Biochemist: The target is an IclR family transcriptional regulator from Alphaproteobacteria, possibly just one domain of it: MNSKGGVAAVDRAFAIMQAFTHQRPVMTLAEISRVTGLYKSTILRLLGSLEKSYFVVQRADGSYQLGPGLLELASIYQDSFDLRQFVHPTLERLVAETGEGASFFIRHAEMQMCLFRVDGNQTIRDYTIRLGDRRPLDKGASAEAFRKFEDKGGPYTVDDLVVGSFGAVTPEMAALAAPVFGQGNDLVGVITLSGPLSRFDEPAVARLKPILAEQIVTLSRMLGAQPGLFRGV

The starting nanobody is: EVQLVESGGGLVQPGRSLTLSCAASGFAVSSNLMGWYRQAPGKQRELVAAIFGEFIMYADSVKGRFTISRDNAKNSIYLQMNSLRPEDTALYYCARIQVGKLLRVRIVWGQGTQVTVSS

Structure prediction before any mutation:
């Protein structure tokens, strides 16, 4: 039954592509069948189309992986939003001022996705976040920020805006997160600063909080958030 | 109601200068991300410059030649275009840029002003 419209064969092709994860980047036909619940014959037919578009490629050993056609589409998607031109400089300033990696996450359904990232400029840094990473909204500073700021509120102070996570996701890592708002004071996304836990002690956090807060307020105002949403920032 | 009215377009020789103006009504330019876009024949519209507070952005193709500015008292923005080239020929649009839920970019457009650079 198709309660929302759409084309079942197309939805199944998307399900095949979405079955690939960082933990499972390569799968045999049997593994794809097990993960998706689709018959092998159905998968083979859909793979025919997916391979023609380079969204999936077959390896020499007969297994499958995601293909480079998706990289091209991702690039087109990112360029067409213009959002990169406004968010990316904020991430660059954060890294320049703090030395720690800065990421911009968006929410999609029950997941968050790293849409933009600038790596920290120190040798020991957060290597756990990559562009395009999808994460559940369960643990960590960014997840907590999405939950805290999803419903309209305010006005917000620096202490209201910045949420910390210290070893909650990965024992060696810490993060600070803060919301980015836009038109109508809607939550657009979340910016994080992250790095090794040892560099996020109490004095460091006290220094980093106002830096992060200032940048997300400036960016939020640029994107259309009302000045009255913030207090003392 | 929100309106953007561009002016200052025209026909100019390569190497010359032109200043575009955009008068805004219904909102304050000082409180909004404002930009200039251009669209050459057969091409997609592209952002060439944007301004909000002290933030200023230029497309690589116009850096060093174009300058965006804002006059809050006149509720206007400007684009000073120096060293014009034939490839700058386009319909130029003033825009107010906002970002909403699901990263939807919402733009209020002016009607545009034509800039033609030819010998």
């Amino acid at each position: 039954m198709n309660s929302k419209g759409g084309v079942a064969a197309v939805d199944r092709a998307f399900a095949i592509m979405q079955a690939f994860t960082h933990q499972r980047p390569v799968m045999t036909l049997a593994e794809i069948s097990r993960v998706t619940g689709l018959y092998k014959s159905t998968i083979l037919r859909l793979l025919g189309s997916l391979e023609k578009s380079y969204f999936v490629v077959q390896r020499a050993d007969g297994s499958y992986q995601l293909g480079p056609g998706l990289l091209e589409l991702a690039s087109i998607y990112q360029d067409s939003f213009d959002l990169r031109q406004f968010v990316h400089p904020t991430l660059e300033r954060l890294v320049a001022e703090t030395g720690e990696g800065a990421s911009f996450f968006i929410r999609h359904a029950e997941m968050q996705m790293c849409l933009f990232r600038v790596d920290g400029n120190q040798t020991i840094r957060d290597y756990t976040i990559r562009l395009g990473d999808r994460r559940p909204l369960d643990k960590g500073a960014s997840a907590e920020a999405f939950r805290k700021f999803e419903d309209k509120g305010g006005p917000y102070t620096v202490d209201d805006l910045v949420v910390g996570s210290f070893g909650a996701v990965t024992p060696e890592m810490a993060a600070l997160a803060a919301p980015v708002f836009g038109q109508g004071n809607d939550l657009v996304g979340v910016i994080t600063l992250s790095g090794p836990l040892s560099r996020f002690d109490e004095p460091a956090v006290a220094r980093l909080k106002p830096i992060l807060a200032e940048q997300i307020v400036t960016l939020s105002r640029m994107l259309g958030a009302q000045p009255g949403l913030f207090r003392g920032v | 109601e929100v309106q953007l009215v561009e002016s200052g377009g025209g026909l100019v020789q390569p190497g010359r200068s032109l200043t575009l103006s955009c008068a805004a009504s219904g909102f304050a330019v000082s409180s909004n991300l404002m930009g200039w876009y251009r669209q050459a024949p057969g091409k997609q519209r592209e952002l060439v410059a944007a301004i909000f507070g002290e933030f200023i952005m230029y497309a690589d193709s116009v850096k060093g030649r174009f300058t965006i500015s804002r006059d809050n008292a006149k509720n206007s923005i400007y684009l000073q275009m120096n060293s014009l080239r034939p490839e700058d020929t386009a319909l130029y649009y003033c825009a107010r840029i906002q970002v909403g839920k699901l990263l939807r970019v919402r733009i209020v457009w002016g009607q545009g002003t034509q800039v033609t650079v030819s010998s």

Where is the site?

Structural biologist: It spans a hydrophobic patch around target Leu83, Phe86, Met222 and Leu223, and strands carrying Gln183 and Asp186 to Val188. Every structure and outcome here is a computed prediction, not a measurement.

Biochemist: What does Ser31Lys in CDR1 do?

Structural biologist: It ranks about the same, so the start remains the incumbent. Serine grazes target Arg221, and lysine finds no lasting partner.

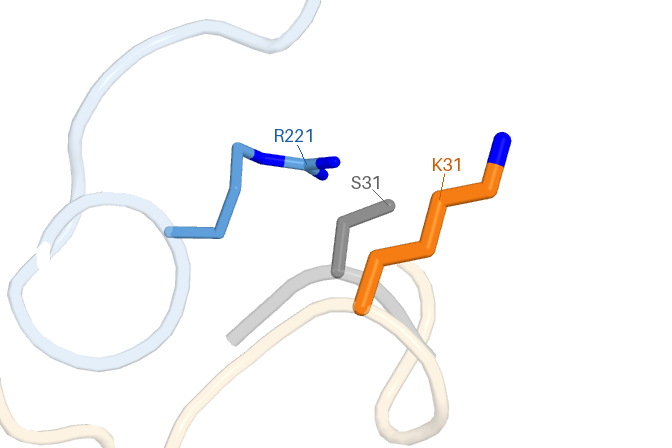
Ser31Lys beside target Arg221, with the old side chain gray, the new one orange and target residues blue. The close-ups each come from a single predicted structure, whose polar contacts are dashed; the text counts only contacts that most of the models share.

Biochemist: And Phe52Asn in CDR2?

Structural biologist: That is a better predicted binder and becomes the incumbent. Phenylalanine rests against target Arg221 and Met222; asparagine keeps the Met222 contact and hydrogen-bonds to the backbone of both. A small amide probably suits those polar backbone groups better than a ring, though the pose also shifts and rearranges other contacts.

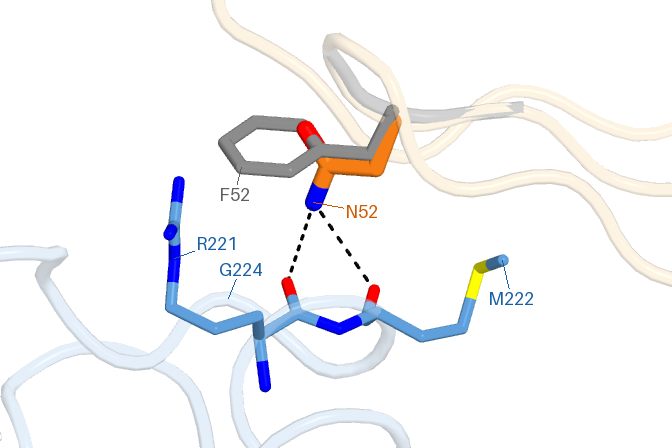
Phe52Asn with target Arg221, Met222 and Gly224, the old binder overlaid on the new pose.

Biochemist: What about Ala50Val + Ile56Leu, also in CDR2?

Structural biologist: The variant ranks far worse. In the incumbent, Ala50 sits against target Phe86 and Ile56 brushes target Met222. The variant cannot be placed reliably, so crowding at Phe86 is only a guess, and either change could be responsible.

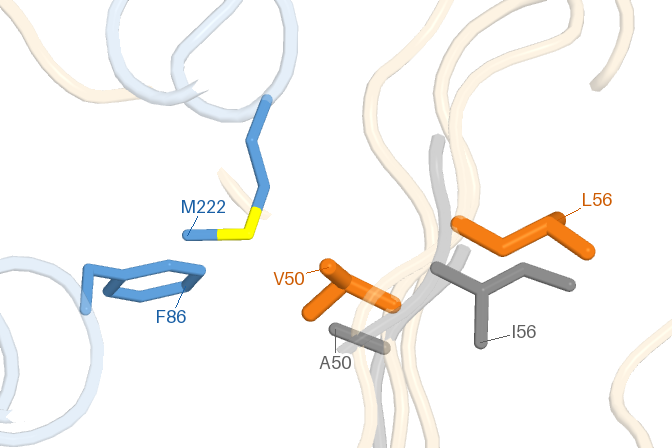
Ala50Val + Ile56Leu with target Phe86 and Met222.

Biochemist: How does Ile97Phe in CDR3 fare?

Structural biologist: It is a much poorer predicted binder, with no dependable arrangement on the target. Isoleucine only skims target Phe86, but there may be no room for a rigid ring.

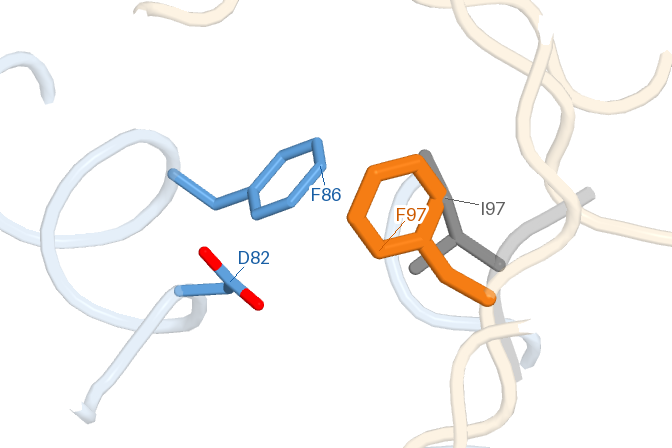
Ile97Phe with target Asp82 and Phe86.

Biochemist: And Val105Arg + Ile107Arg in that loop?

Structural biologist: The pair ranks worse. Val105 lies against target Asp82 and Leu83, while Ile107 just reaches Asp82. Both arginines form salt bridges with that aspartate, and Arg105 hydrogen-bonds to the target's Ser80 backbone. However, position 105 leaves Leu83, and binder Leu33 and Val99 lose target Met222 and Leu223, respectively. The charge pairs apparently fail to repay the lost hydrophobic packing.

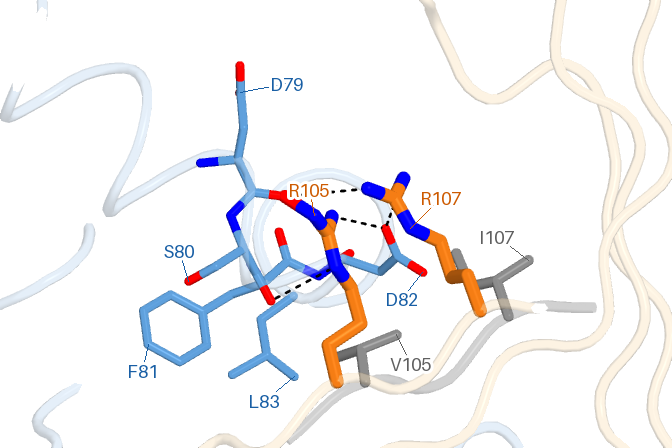
Val105Arg + Ile107Arg with target Asp79 through Leu83.

Biochemist: What of Leu33Tyr + Ile97Met, across CDR1 and CDR3?

Structural biologist: It ranks far worse, and its placement is uncertain. Leu33 nestles among target Phe86, Met222 and Leu223, with Ile97 at the edge of Phe86. A larger, more polar tyrosine may fit badly there, but its effect cannot be separated from methionine's.

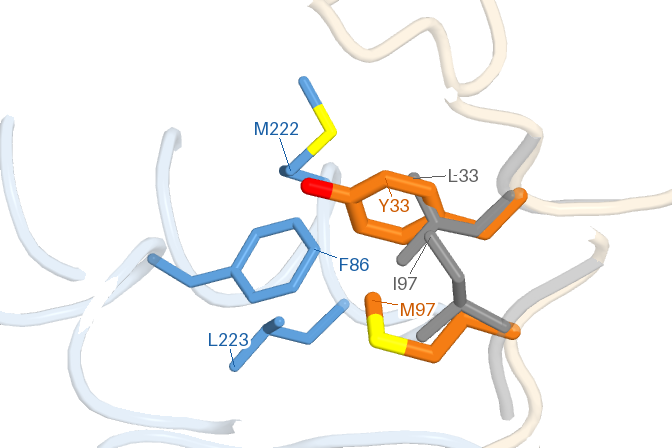
Leu33Tyr + Ile97Met overlaid on the earlier pose, with target Phe86, Met222 and Leu223.

Biochemist: And Ala50Val + Val105Ile?

Structural biologist: This is a much poorer predicted binder. Both changes enlarge side chains already touching the target, Ala50 at Phe86 and Val105 at Asp82 and Leu83, and no credible pose emerges. Valine at 50 now features in two large setbacks, though never alone.

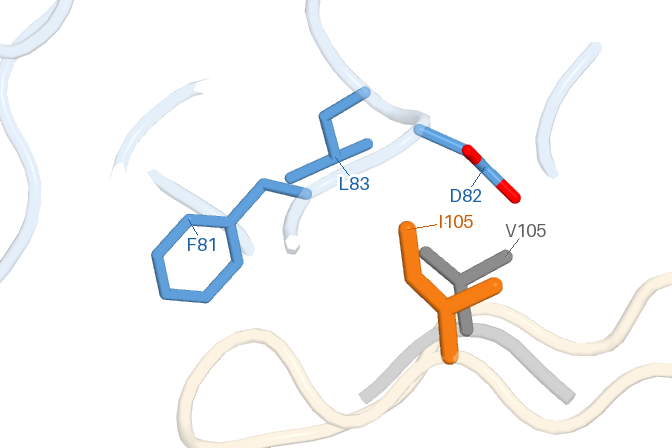
Val105Ile with target Phe81, Asp82 and Leu83.

Biochemist: What happens with Val99Ser + Lys101Tyr in CDR3?

Structural biologist: The variant ranks far worse. Val99 fits against target Leu83, Val188 and Leu223 and pairs its backbone with Gln183's, while Lys101 contacts target Asp186. The new contacts cannot be read with confidence. Serine plausibly leaves that hydrophobic surface underfilled, although tyrosine may contribute.

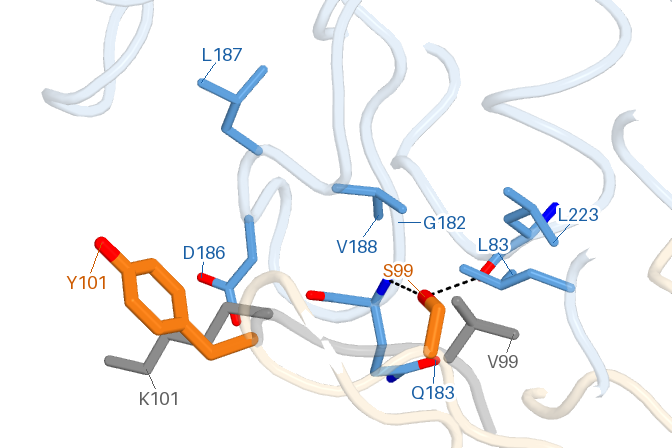
Val99Ser + Lys101Tyr with target Leu83, Gln183, Asp186, Val188 and Leu223.

Biochemist: And Leu102Asn, just along the loop?

Structural biologist: The ranking is essentially unchanged, so the incumbent still carries only Phe52Asn. Leucine has no persistent contact, and asparagine merely brushes target Arg107 and Leu187.

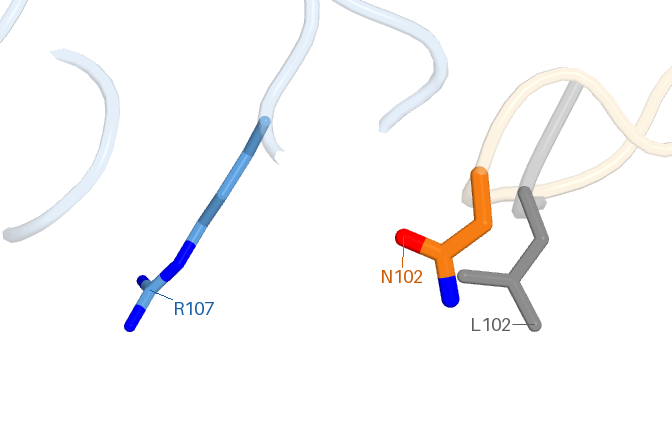
Leu102Asn with target Arg107.

Biochemist: What does Asn52Pro do in CDR2?

Structural biologist: It gives a far poorer predicted binder, without a trustworthy pose. Proline cannot donate asparagine's hydrogen bonds to the backbone of target Arg221 and Met222, and it may also distort the loop.

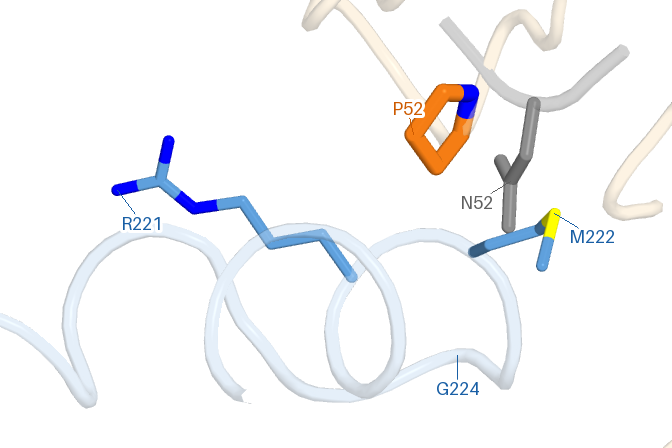
Asn52Pro with target Arg221, Met222 and Gly224.

Biochemist: How about nearby Phe55Glu?

Structural biologist: It ranks better and is carried forward. Phenylalanine touches target Thr218, Arg221 and Met222; glutamate keeps the latter two. A negative charge may suit the arginine's surroundings, but no salt bridge appears, so the contacts do not fully explain the gain.

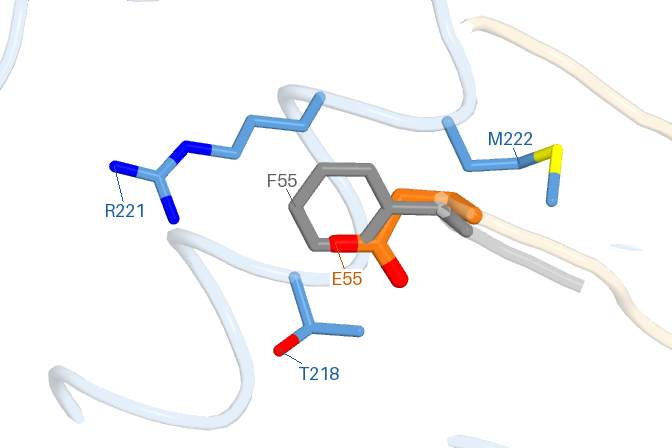
Phe55Glu with target Thr218, Arg221 and Met222.

Biochemist: And Leu102Gly + Leu103Ala in CDR3?

Structural biologist: This is a far better predicted binder, and both changes join the incumbent. Before, Leu102 grazes target Arg107, and Leu103 leans on target Phe81, Ile106 and Leu115. Afterwards, Gly102 and Ala103 make backbone-to-backbone hydrogen bonds with target Leu187 and Val188, respectively. Binder Gln98 also gains a hydrogen bond to target Gln183. Smaller residues probably let the loop settle along the strand, but the credit belongs to the pair.

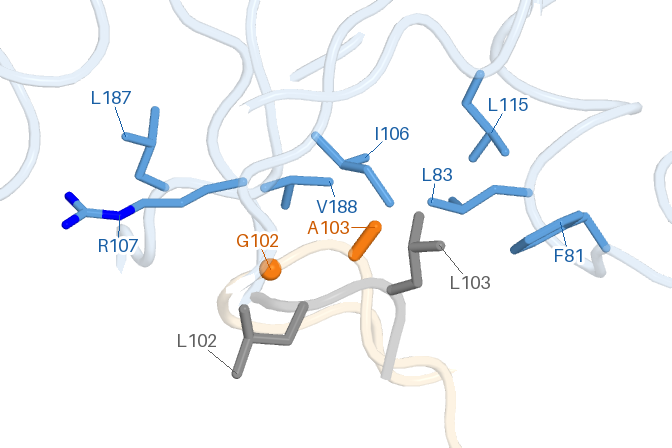
Leu102Gly + Leu103Ala with target Phe81, Ile106, Arg107, Leu115, Leu187 and Val188.

Biochemist: What about Ala50Leu in CDR2?

Structural biologist: It ranks worse. Leucine keeps alanine's contact with target Phe86 and adds Met222, yet the extra contact does not help. Together with the valine variants, this suggests that space here is tight.

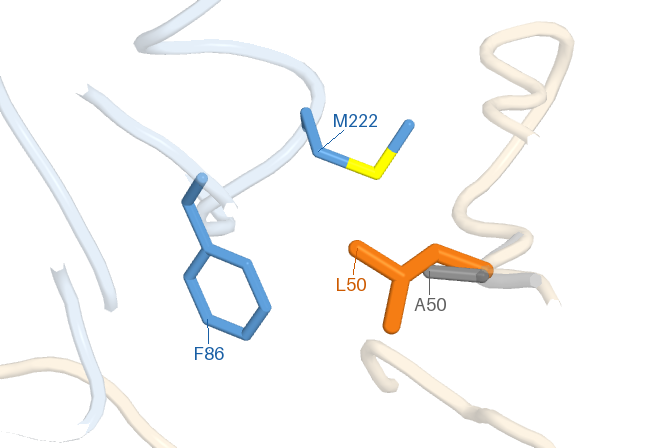
Ala50Leu with target Phe86 and Met222.

Biochemist: And Ile56Thr + Gly100Leu, across CDR2 and CDR3?

Structural biologist: The variant is roughly level with the incumbent and is not kept. Either residue at 56 only skims target Met222. Gly100 lightly touches target Asp186 to Val188, whereas leucine rests against Gln183, with no evident net benefit.

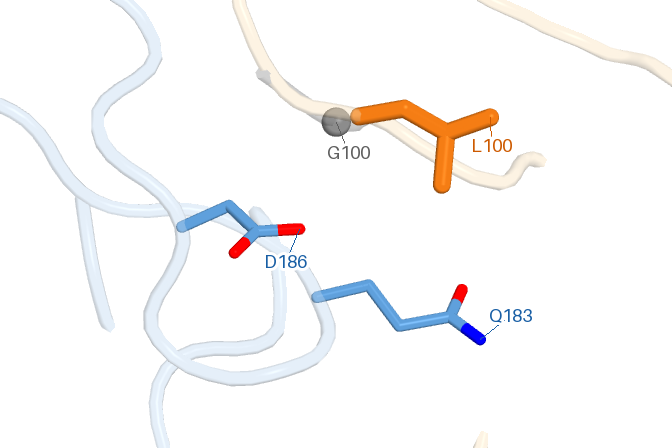
Gly100Leu with target Gln183 and Asp186.

Biochemist: Which design ranks best overall?

Structural biologist: The one carrying Phe52Asn + Phe55Glu + Leu102Gly + Leu103Ala. It is a far better predicted binder than the start, with a confidently modelled interface.

Its sequence is: EVQLVESGGGLVQPGRSLTLSCAASGFAVSSNLMGWYRQAPGKQRELVAAINGEEIMYADSVKGRFTISRDNAKNSIYLQMNSLRPEDTALYYCARIQVGKGARVRIVWGQGTQVTVSS

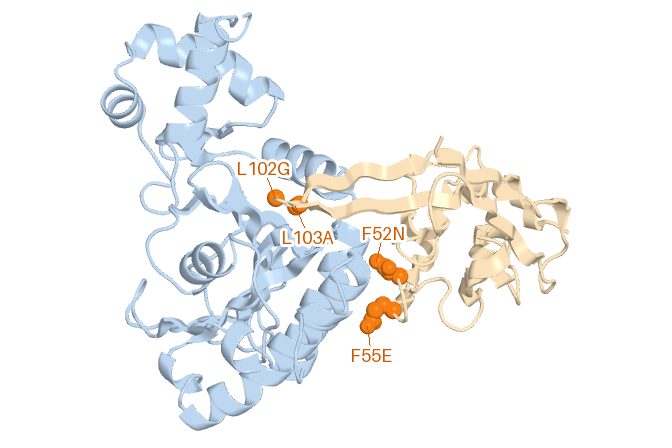
The final complex, with the target pale blue, the binder pale orange and side chains differing from the start as orange spheres.

Biochemist: So what does this target want from a binder?

Structural biologist: The predictions favor hydrophobic packing bordered by hydrogen bonds to the target's backbone. Binder Leu33, Leu47, Met57 and a small Ala50 cover target Phe86, with Leu33 and Met57 also reaching Met222. Compact, nonpolar Val99 and Val105 meet target Leu83. Beside target Arg221 and Met222, a hydrogen-bonding asparagine at 52 and glutamate at 55 are preferred to phenylalanines. In CDR3, small residues at both 102 and 103 suit backbone pairing with target Leu187 and Val188.

The predictions argue against extra bulk at binder position 50, proline at 52 and phenylalanine at 97. From paired changes only, they also caution against tyrosine at 33, serine at 99, and arginines at 105 and 107 that gain salt bridges while hydrophobic contacts are lost.